Side-chain swaps in a nanobody against a DUF465 protein

An aspartate sat in the middle of the binding site, on a helical face lined with arginines and hydrophobic side chains. It belonged to the target, a DUF465 domain-containing protein from Desulfovibrionaceae. All structures and outcomes here were computed, and none was confirmed by experiment.

Target: MLDWFKTKFHEHRERRRIARELEPESFRVLARELRDLAVIAQRLWPRQHKFYAKIKRIQAEMEQLDKLASKPEFRRLSPEKRMQLRQSLIQSRDQLIETVQTAPSPTSMLQ

Starting nanobody: EVQLVESGGGVVQPGRSLRLSCAASGFAISDDSMHWVRQAPGKGLEWIGNIFYTGRIIYNPSLKSLVTISRDDSTNTLYLQMNSLRAEDTAIYYCARVYYPPGGGPPEPYWGKGTLVTVSS

The two are predicted to dock like this:
Amino acid sequence: MLDWFKTKFHEHRERRRIARELEPESFRVLARELRDLAVIAQRLWPRQHKFYAKIKRIQAEMEQLDKLASKPEFRRLSPEKRMQLRQSLIQSRDQLIETVQTAPSPTSMLQ
Amino acid sequence: EVQLVESGGGVVQPGRSLRLSCAASGFAISDDSMHWVRQAPGKGLEWIGNIFYTGRIIYNPSLKSLVTISRDDSTNTLYLQMNSLRAEDTAIYYCARVYYPPGGGPPEPYWGKGTLVTVSS
């Protein structure tokens, strides 16, 4: 009985955590984090490098996602599809962090 | 009239700690994301980490054990604590603001003038 109740309590907490992660605002926060990192990454990579174009694309896509997540149509996506999108965004954020960590030594100077 | 002024740089011995400050004016640092970036002599820019407007902090994984970013909203100041300094930490250290215009459009980075840290015997 007690073990069953502890299991149900953990399952309830996990369902609530997942529901909050699938709220539109959670995706807007992720989109802003990706856009923020992308702005810095542009300064780290030369304009000629293939990663520069990818960084610019991420920035534009996250701006669009920020707008789309504020629309009612976003809630019509199934929880499954929203979870898949969230995982893709987290992976993109991790890749972008790795990109800023390993950026080559560009010749561009600040100021 | 957005300004970012870094301070706290100087000459320090290896193994010591140093805290850098970034005094912000013309905006509230709690409203935007703030970054620390450094540039060692003859090298490119290296991202140290940031603090998002939500208060969430992300570090460059290679520096995570050596640095701490914090923010004091009442003094509008961003901080970088660096520990166990080595010669390779010699660099100009910059703070940066990323501003997202409310009507949309490209984000606008604002950079400080930088503060020089020299780690030498």
């Amino acid at each position: 009985m007690l073990d069953w109740f502890k299991t149900k309590f953990h399952e309830h907490r996990e369902r609530r955590r997942i529901a909050r992660e699938l709220e539109p605002e959670s995706f807007r926060v992720l989109a802003r984090e990706l856009r923020d990192l992308a702005v810095i990454a542009q300064r780290l990579w030369p304009r000629q490098h293939k990663f520069y174009a990818k960084i610019k694309r991420i920035q534009a896509e996250m701006e669009q996602l920020d707008k789309l997540a504020s629309k009612p149509e976003f809630r019509r996506l199934s929880p499954e599809k929203r979870m898949q999108l969230r995982q893709s965004l987290i992976q993109s954020r991790d890749q972008l962090i790795e990109t800023v960590q390993t950026a080559p030594s560009p010749t561009s100077m600040l100021q | 009239e957005v300004q970012l002024v870094e301070s706290g740089g100087g000459v320090v011995q290896p193994g010591r700690s140093l805290r850098l400050s970034c005094a912000a004016s013309g905006f509230a640092i709690s409203d935007d994301s703030m970054h620390w970036v450094r540039q060692a002599p003859g090298k490119g820019l290296e991202w140290i980490g940031n603090i998002f407007y939500t208060g969430r902090i992300i570090y460059n994984p290679s520096l995570k054990s050596l640095v701490t970013i914090s923010r004091d909203d009442s003094t509008n100041t961003l901080y970088l604590q660096m520990n166990s300094l080595r010669a390779e930490d010699t660099a100009i250290y910059y703070c940066a603001r990323v501003y997202y215009p409310p009507g949309g459009g490209p984000p606008e980075p604002y950079w400080g003038k930088g503060t020089l840290v020299t780690v030498s015997s």

Numbering runs sequentially along each chain and follows no antibody scheme. At the start, the central aspartate, target D36, formed hydrogen bonds with binder H35 and N50. The binder's CDR2 faced target R32 and E33, its CDR3 covered target V39, and its framework residues W47 and W111 lay against target I40.

Design 1. Variant R56→S showed no predicted change in affinity from the starting nanobody, the first incumbent. In CDR2, the arginine had formed a salt bridge with target E33 while lying near the like-charged target R93. Serine kept no stable contact, so losing an attraction and a repulsion together may have evened out.

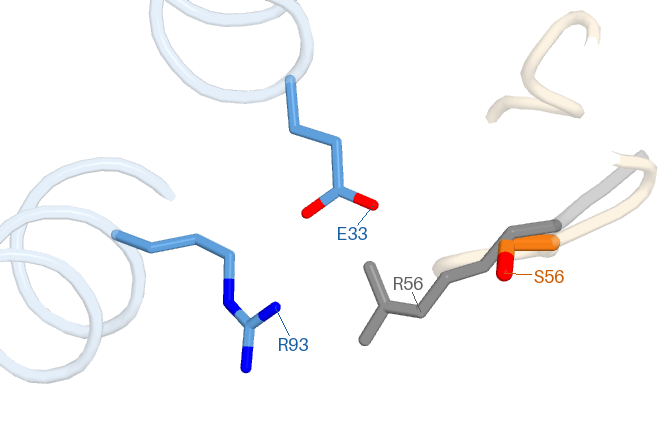
Binder R56→S beside target E33 and R93, with the old side chain gray, the new one orange and target residues blue. In every panel, a dashed line is a polar contact in that particular model; only those that persist from model to model count as bonds in the text.

Design 2. It seemed that I58→L left modelled affinity where it was. This CDR2 isoleucine had rested on target I97, whereas leucine only grazed target L37 and I97. Close packing here apparently mattered little.

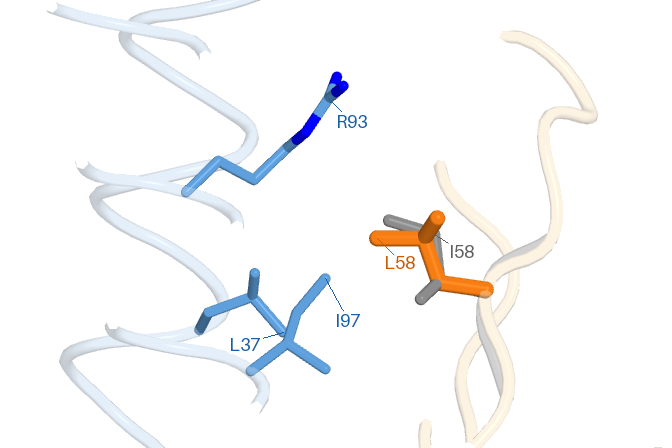
Binder I58→L with target L37, R93 and I97.

Design 3. R56→K was probably a neutral change, by prediction. Lysine preserved the positive charge, the salt bridge to target E33 and the proximity to target R93, reproducing arginine's mixed situation.

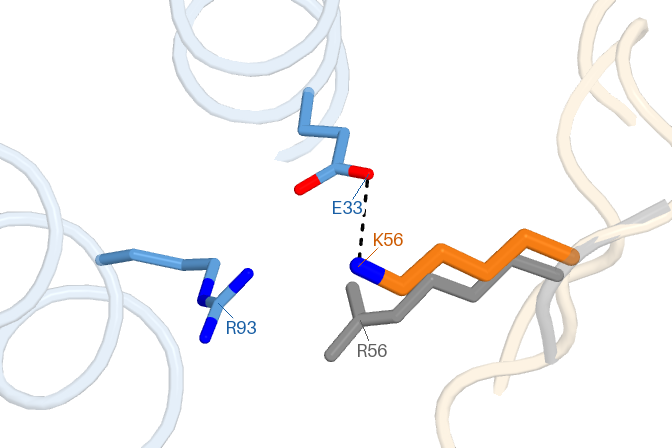
Binder R56→K with target E33 and R93.

Design 4. Variant F52→M brought no change in computed affinity. The CDR2 ring had lain against target E33 and D36. Flexible methionine covered both and also reached target R32, without evident benefit. The starting nanobody remained the incumbent.

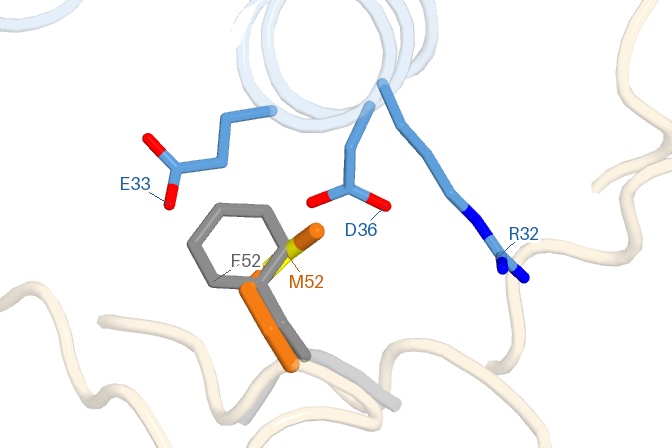
Binder F52→M with target R32, E33 and D36.

Design 5. I58→G/V98→I/P107→A appeared to leave predicted affinity higher, and this design became the incumbent. Glycine gave up the contact with target I97. In CDR3, the larger isoleucine stayed on target V39 and I40, while alanine kept target V39 but let go of target Q59. Binder Y100 also gained a hydrogen bond to target D36. This design alone could not assign credit among the swaps.

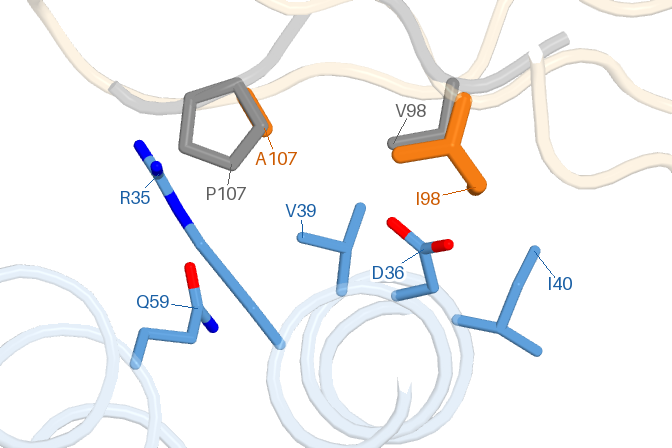
Binder V98→I/P107→A with target V39, I40 and Q59.

Design 6. P109→A was predicted to be a worse binder. The CDR3 proline had pressed against target V39 and R43, but alanine merely brushed V39. The ring probably supplied packing surface and may also have stiffened the loop.

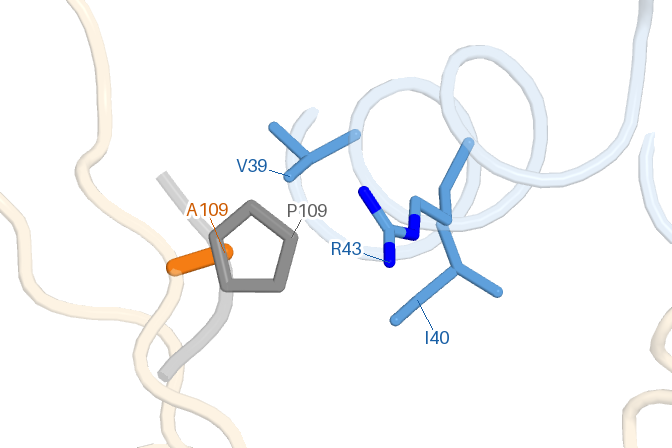
Binder P109→A with target V39, I40 and R43.

Design 7. Variant S33→E suffered a large loss in predicted affinity. The small CDR1 serine had sat against target D36. No reliable complex emerged with glutamate, so its contacts were unknown, but a longer, negative side chain would plausibly crowd and repel the aspartate.

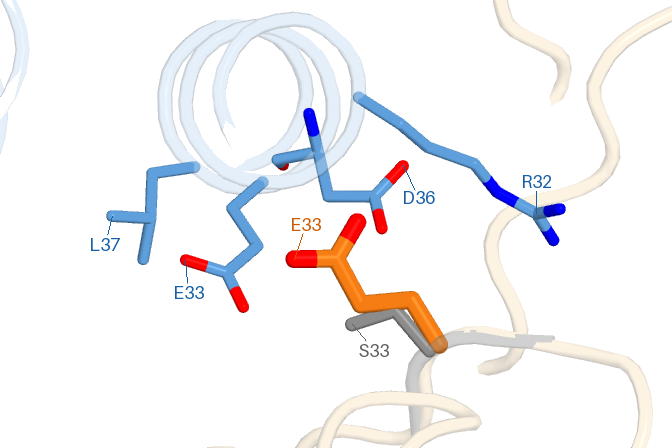
Binder S33→E, laid onto the earlier design's pose, with target R32, E33, D36 and L37.

Design 8. It seemed that I98→V left computed affinity lower. This reversal isolated one swap from design 5 and supported a contribution from isoleucine. Valine still touched target V39 and I40 and added target D36, so the contacts alone did not explain the loss.

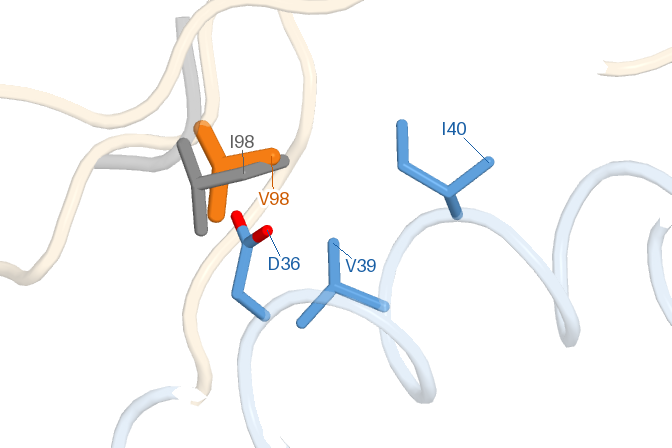
Binder I98→V with target D36, V39 and I40.

Design 9. R56→D/Y100→Q/P109→Q probably made a worse binder, as modelled. Aspartate replaced the salt bridge to target E33 with a meeting of like charges. Binder Q100 hydrogen-bonded to target R35 and D36 but lacked tyrosine's packing on D36, and binder Q109 traded packing on target R43 for a hydrogen bond. Framework contacts with target L110 also vanished. Any of these changes could have contributed.

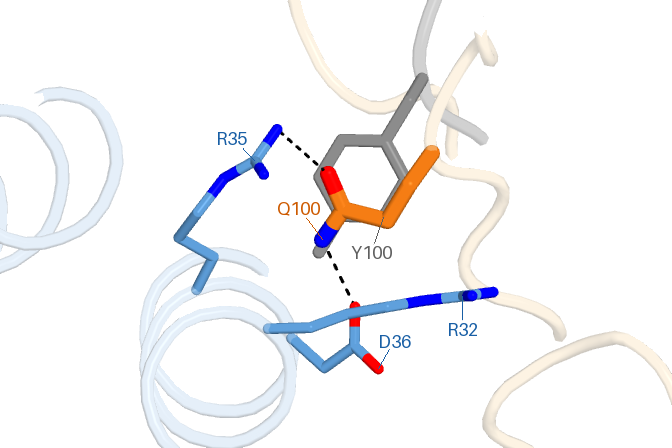
Binder Y100→Q with target R32, R35 and D36.

Design 10. Variant R56→L/I98→V/P109→D showed a loss in predicted affinity. The pose shifted, leucine forfeited the salt bridge to target E33, and valine lost touch with target I40. Aspartate did pair with target R43, but that new salt bridge failed to rescue a combination that included the already unfavorable I98→V.

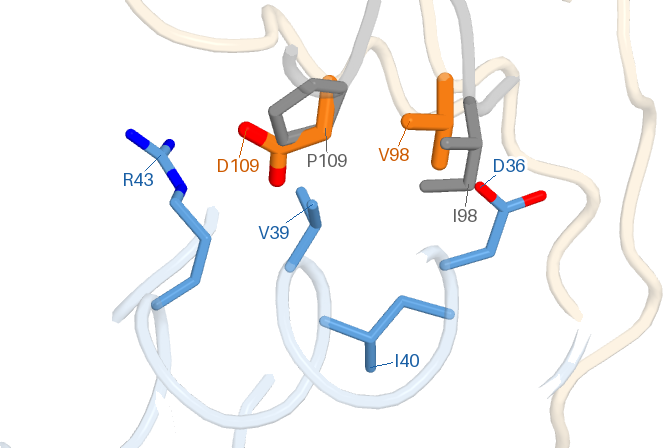
Binder I98→V/P109→D with target D36, V39, I40 and R43.

Design 11. I98→T appeared to leave modelled affinity unchanged. Threonine touched target D36 and V39 in place of V39 and I40. Binder Y100 lost its hydrogen bonds to target D36, while binder E108 gained a salt bridge to target R43 and the backbone of binder G105 bonded to target R35. Such compensation within CDR3 might explain why threonine fared better than the similarly sized valine.

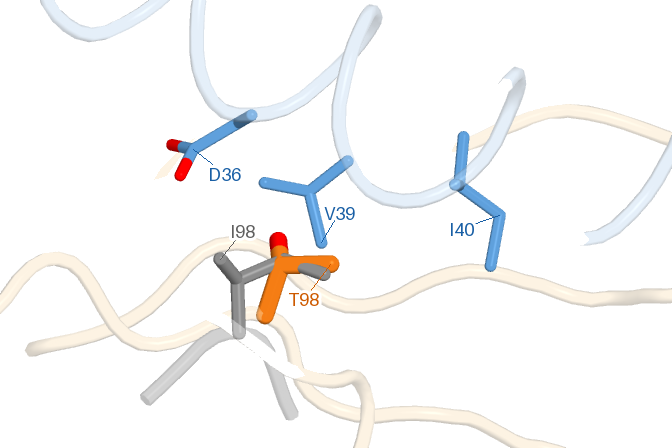
Binder I98→T with target D36, V39 and I40.

Design 12. Y59→V was predicted to be a neutral swap. Both side chains at this CDR2 position only skimmed target I97, so there was presumably little to gain or lose.

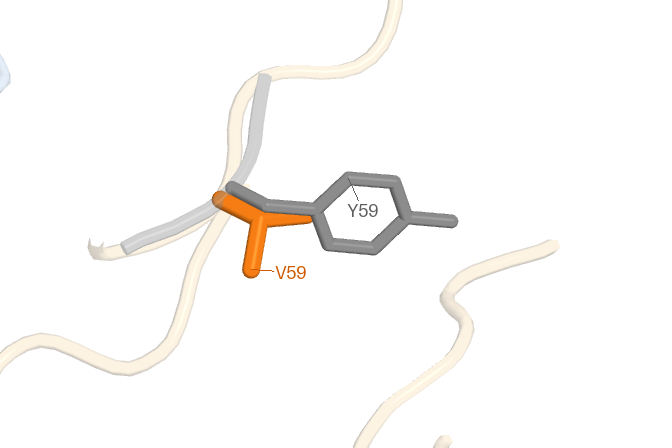
Binder Y59→V, with no target residue near enough to draw.

Design 13. Variant F52→L/I98→D/Y100→W showed a large loss in computed affinity. It could not be placed reliably on the target. The original residues had covered target E33 and L37, V39 and I40, and R35 and D36, respectively. A charge on the hydrophobic patch near target D36 was a plausible culprit, as was tryptophan's bulk, but neither was tested alone.

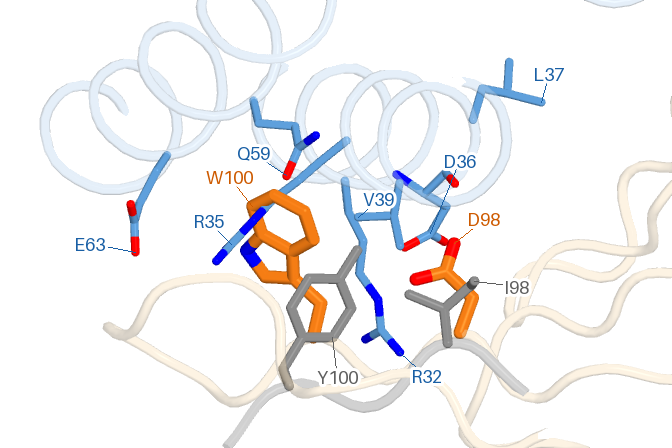
Binder I98→D/Y100→W, laid onto the earlier design's pose, with target R35, D36, V39 and their neighbors.

Design 14. It seemed that Y53→E left predicted affinity higher, and this design replaced design 5 as the incumbent. The CDR2 tyrosine had leaned on target R32, whereas glutamate formed a salt bridge with it, a likely source of the gain. The pose also shifted, adding a hydrogen bond from binder H35 to target D36 and another between the backbones of binder L45 and target Q101.

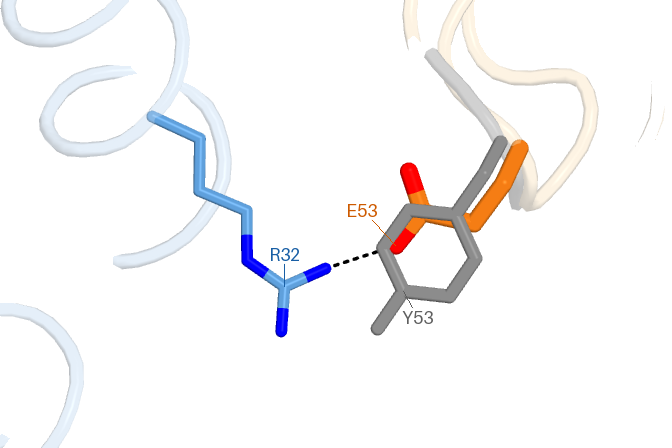
Binder Y53→E with target R32, the old binder laid onto the new pose.

Design 15. R56→S was predicted to give a better binder, and it joined the incumbent. In the shifted pose, arginine touched target V29 and no longer paired with target E33. Serine hardly reached V29, and no new contact explained the gain. Perhaps the swap, neutral in design 1, helped once the long, charged side chain had no salt bridge to lose.

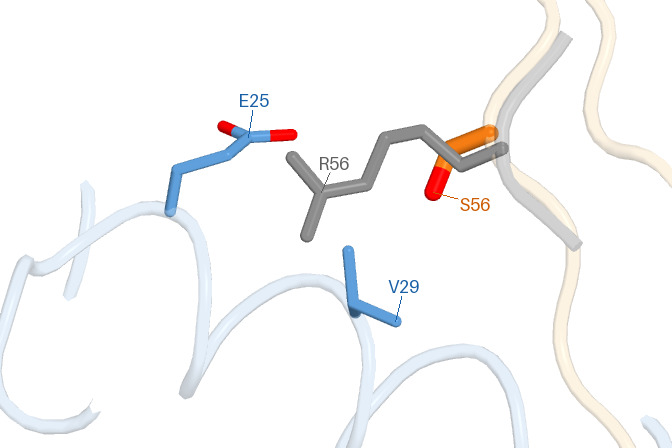
Binder R56→S with target E25 and V29.

Design 16. Variant I98→Y produced a large loss in modelled affinity. Isoleucine had been nestled against target D36 and V39, and tyrosine yielded no trustworthy pose. The aromatic ring was probably too large for that space.

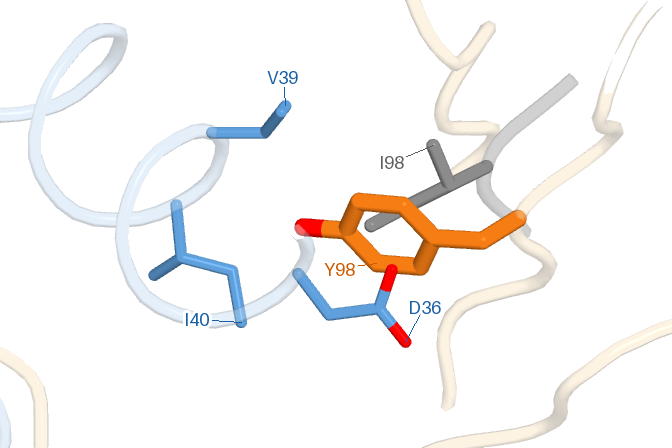
Binder I98→Y with target D36, V39 and I40.

The best overall was design 15, carrying Y53→E/R56→S/I58→G/V98→I/P107→A. It was predicted to bind far better than the start, with a confidently modelled interface.

Final nanobody: EVQLVESGGGVVQPGRSLRLSCAASGFAISDDSMHWVRQAPGKGLEWIGNIFETGSIGYNPSLKSLVTISRDDSTNTLYLQMNSLRAEDTAIYYCARIYYPPGGGPAEPYWGKGTLVTVSS

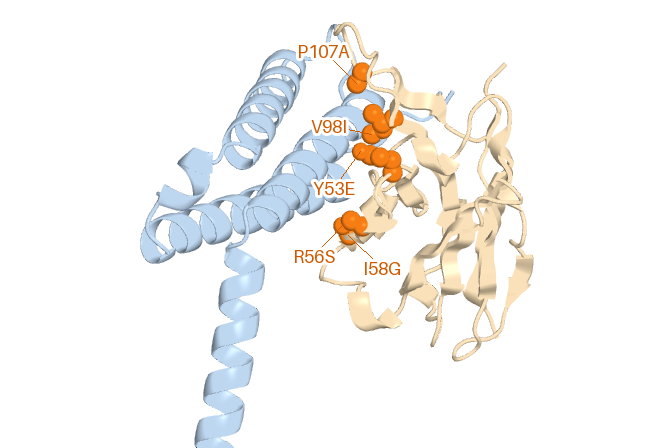
The whole final complex, with the target pale blue, the binder pale orange and side chains that differ from the start as orange spheres.

The predictions favored a binder that surrounded target D36 with uncharged hydrogen-bonding partners, finally binder S33, H35 and Y100, and met target R32 with glutamate at binder position 53. Over target V39, they favored proline at binder position 109 and isoleucine at 98, where threonine was tolerated but valine fell short. The binder's hydrophobic framework residues L45, W47 and W111 covered target L37, I40, L44 and I97, although no swap tested them.

Binder positions 52, 58 and 59 accepted some variation, and serine was preferred to arginine at 56 once that position's salt bridge had gone. The predictions argued most strongly against glutamate at binder position 33 and an aromatic ring at 98, and also disfavored trimming P109 to alanine. Added negative charge was favored opposite target R32, but not beside the target's own acidic residues.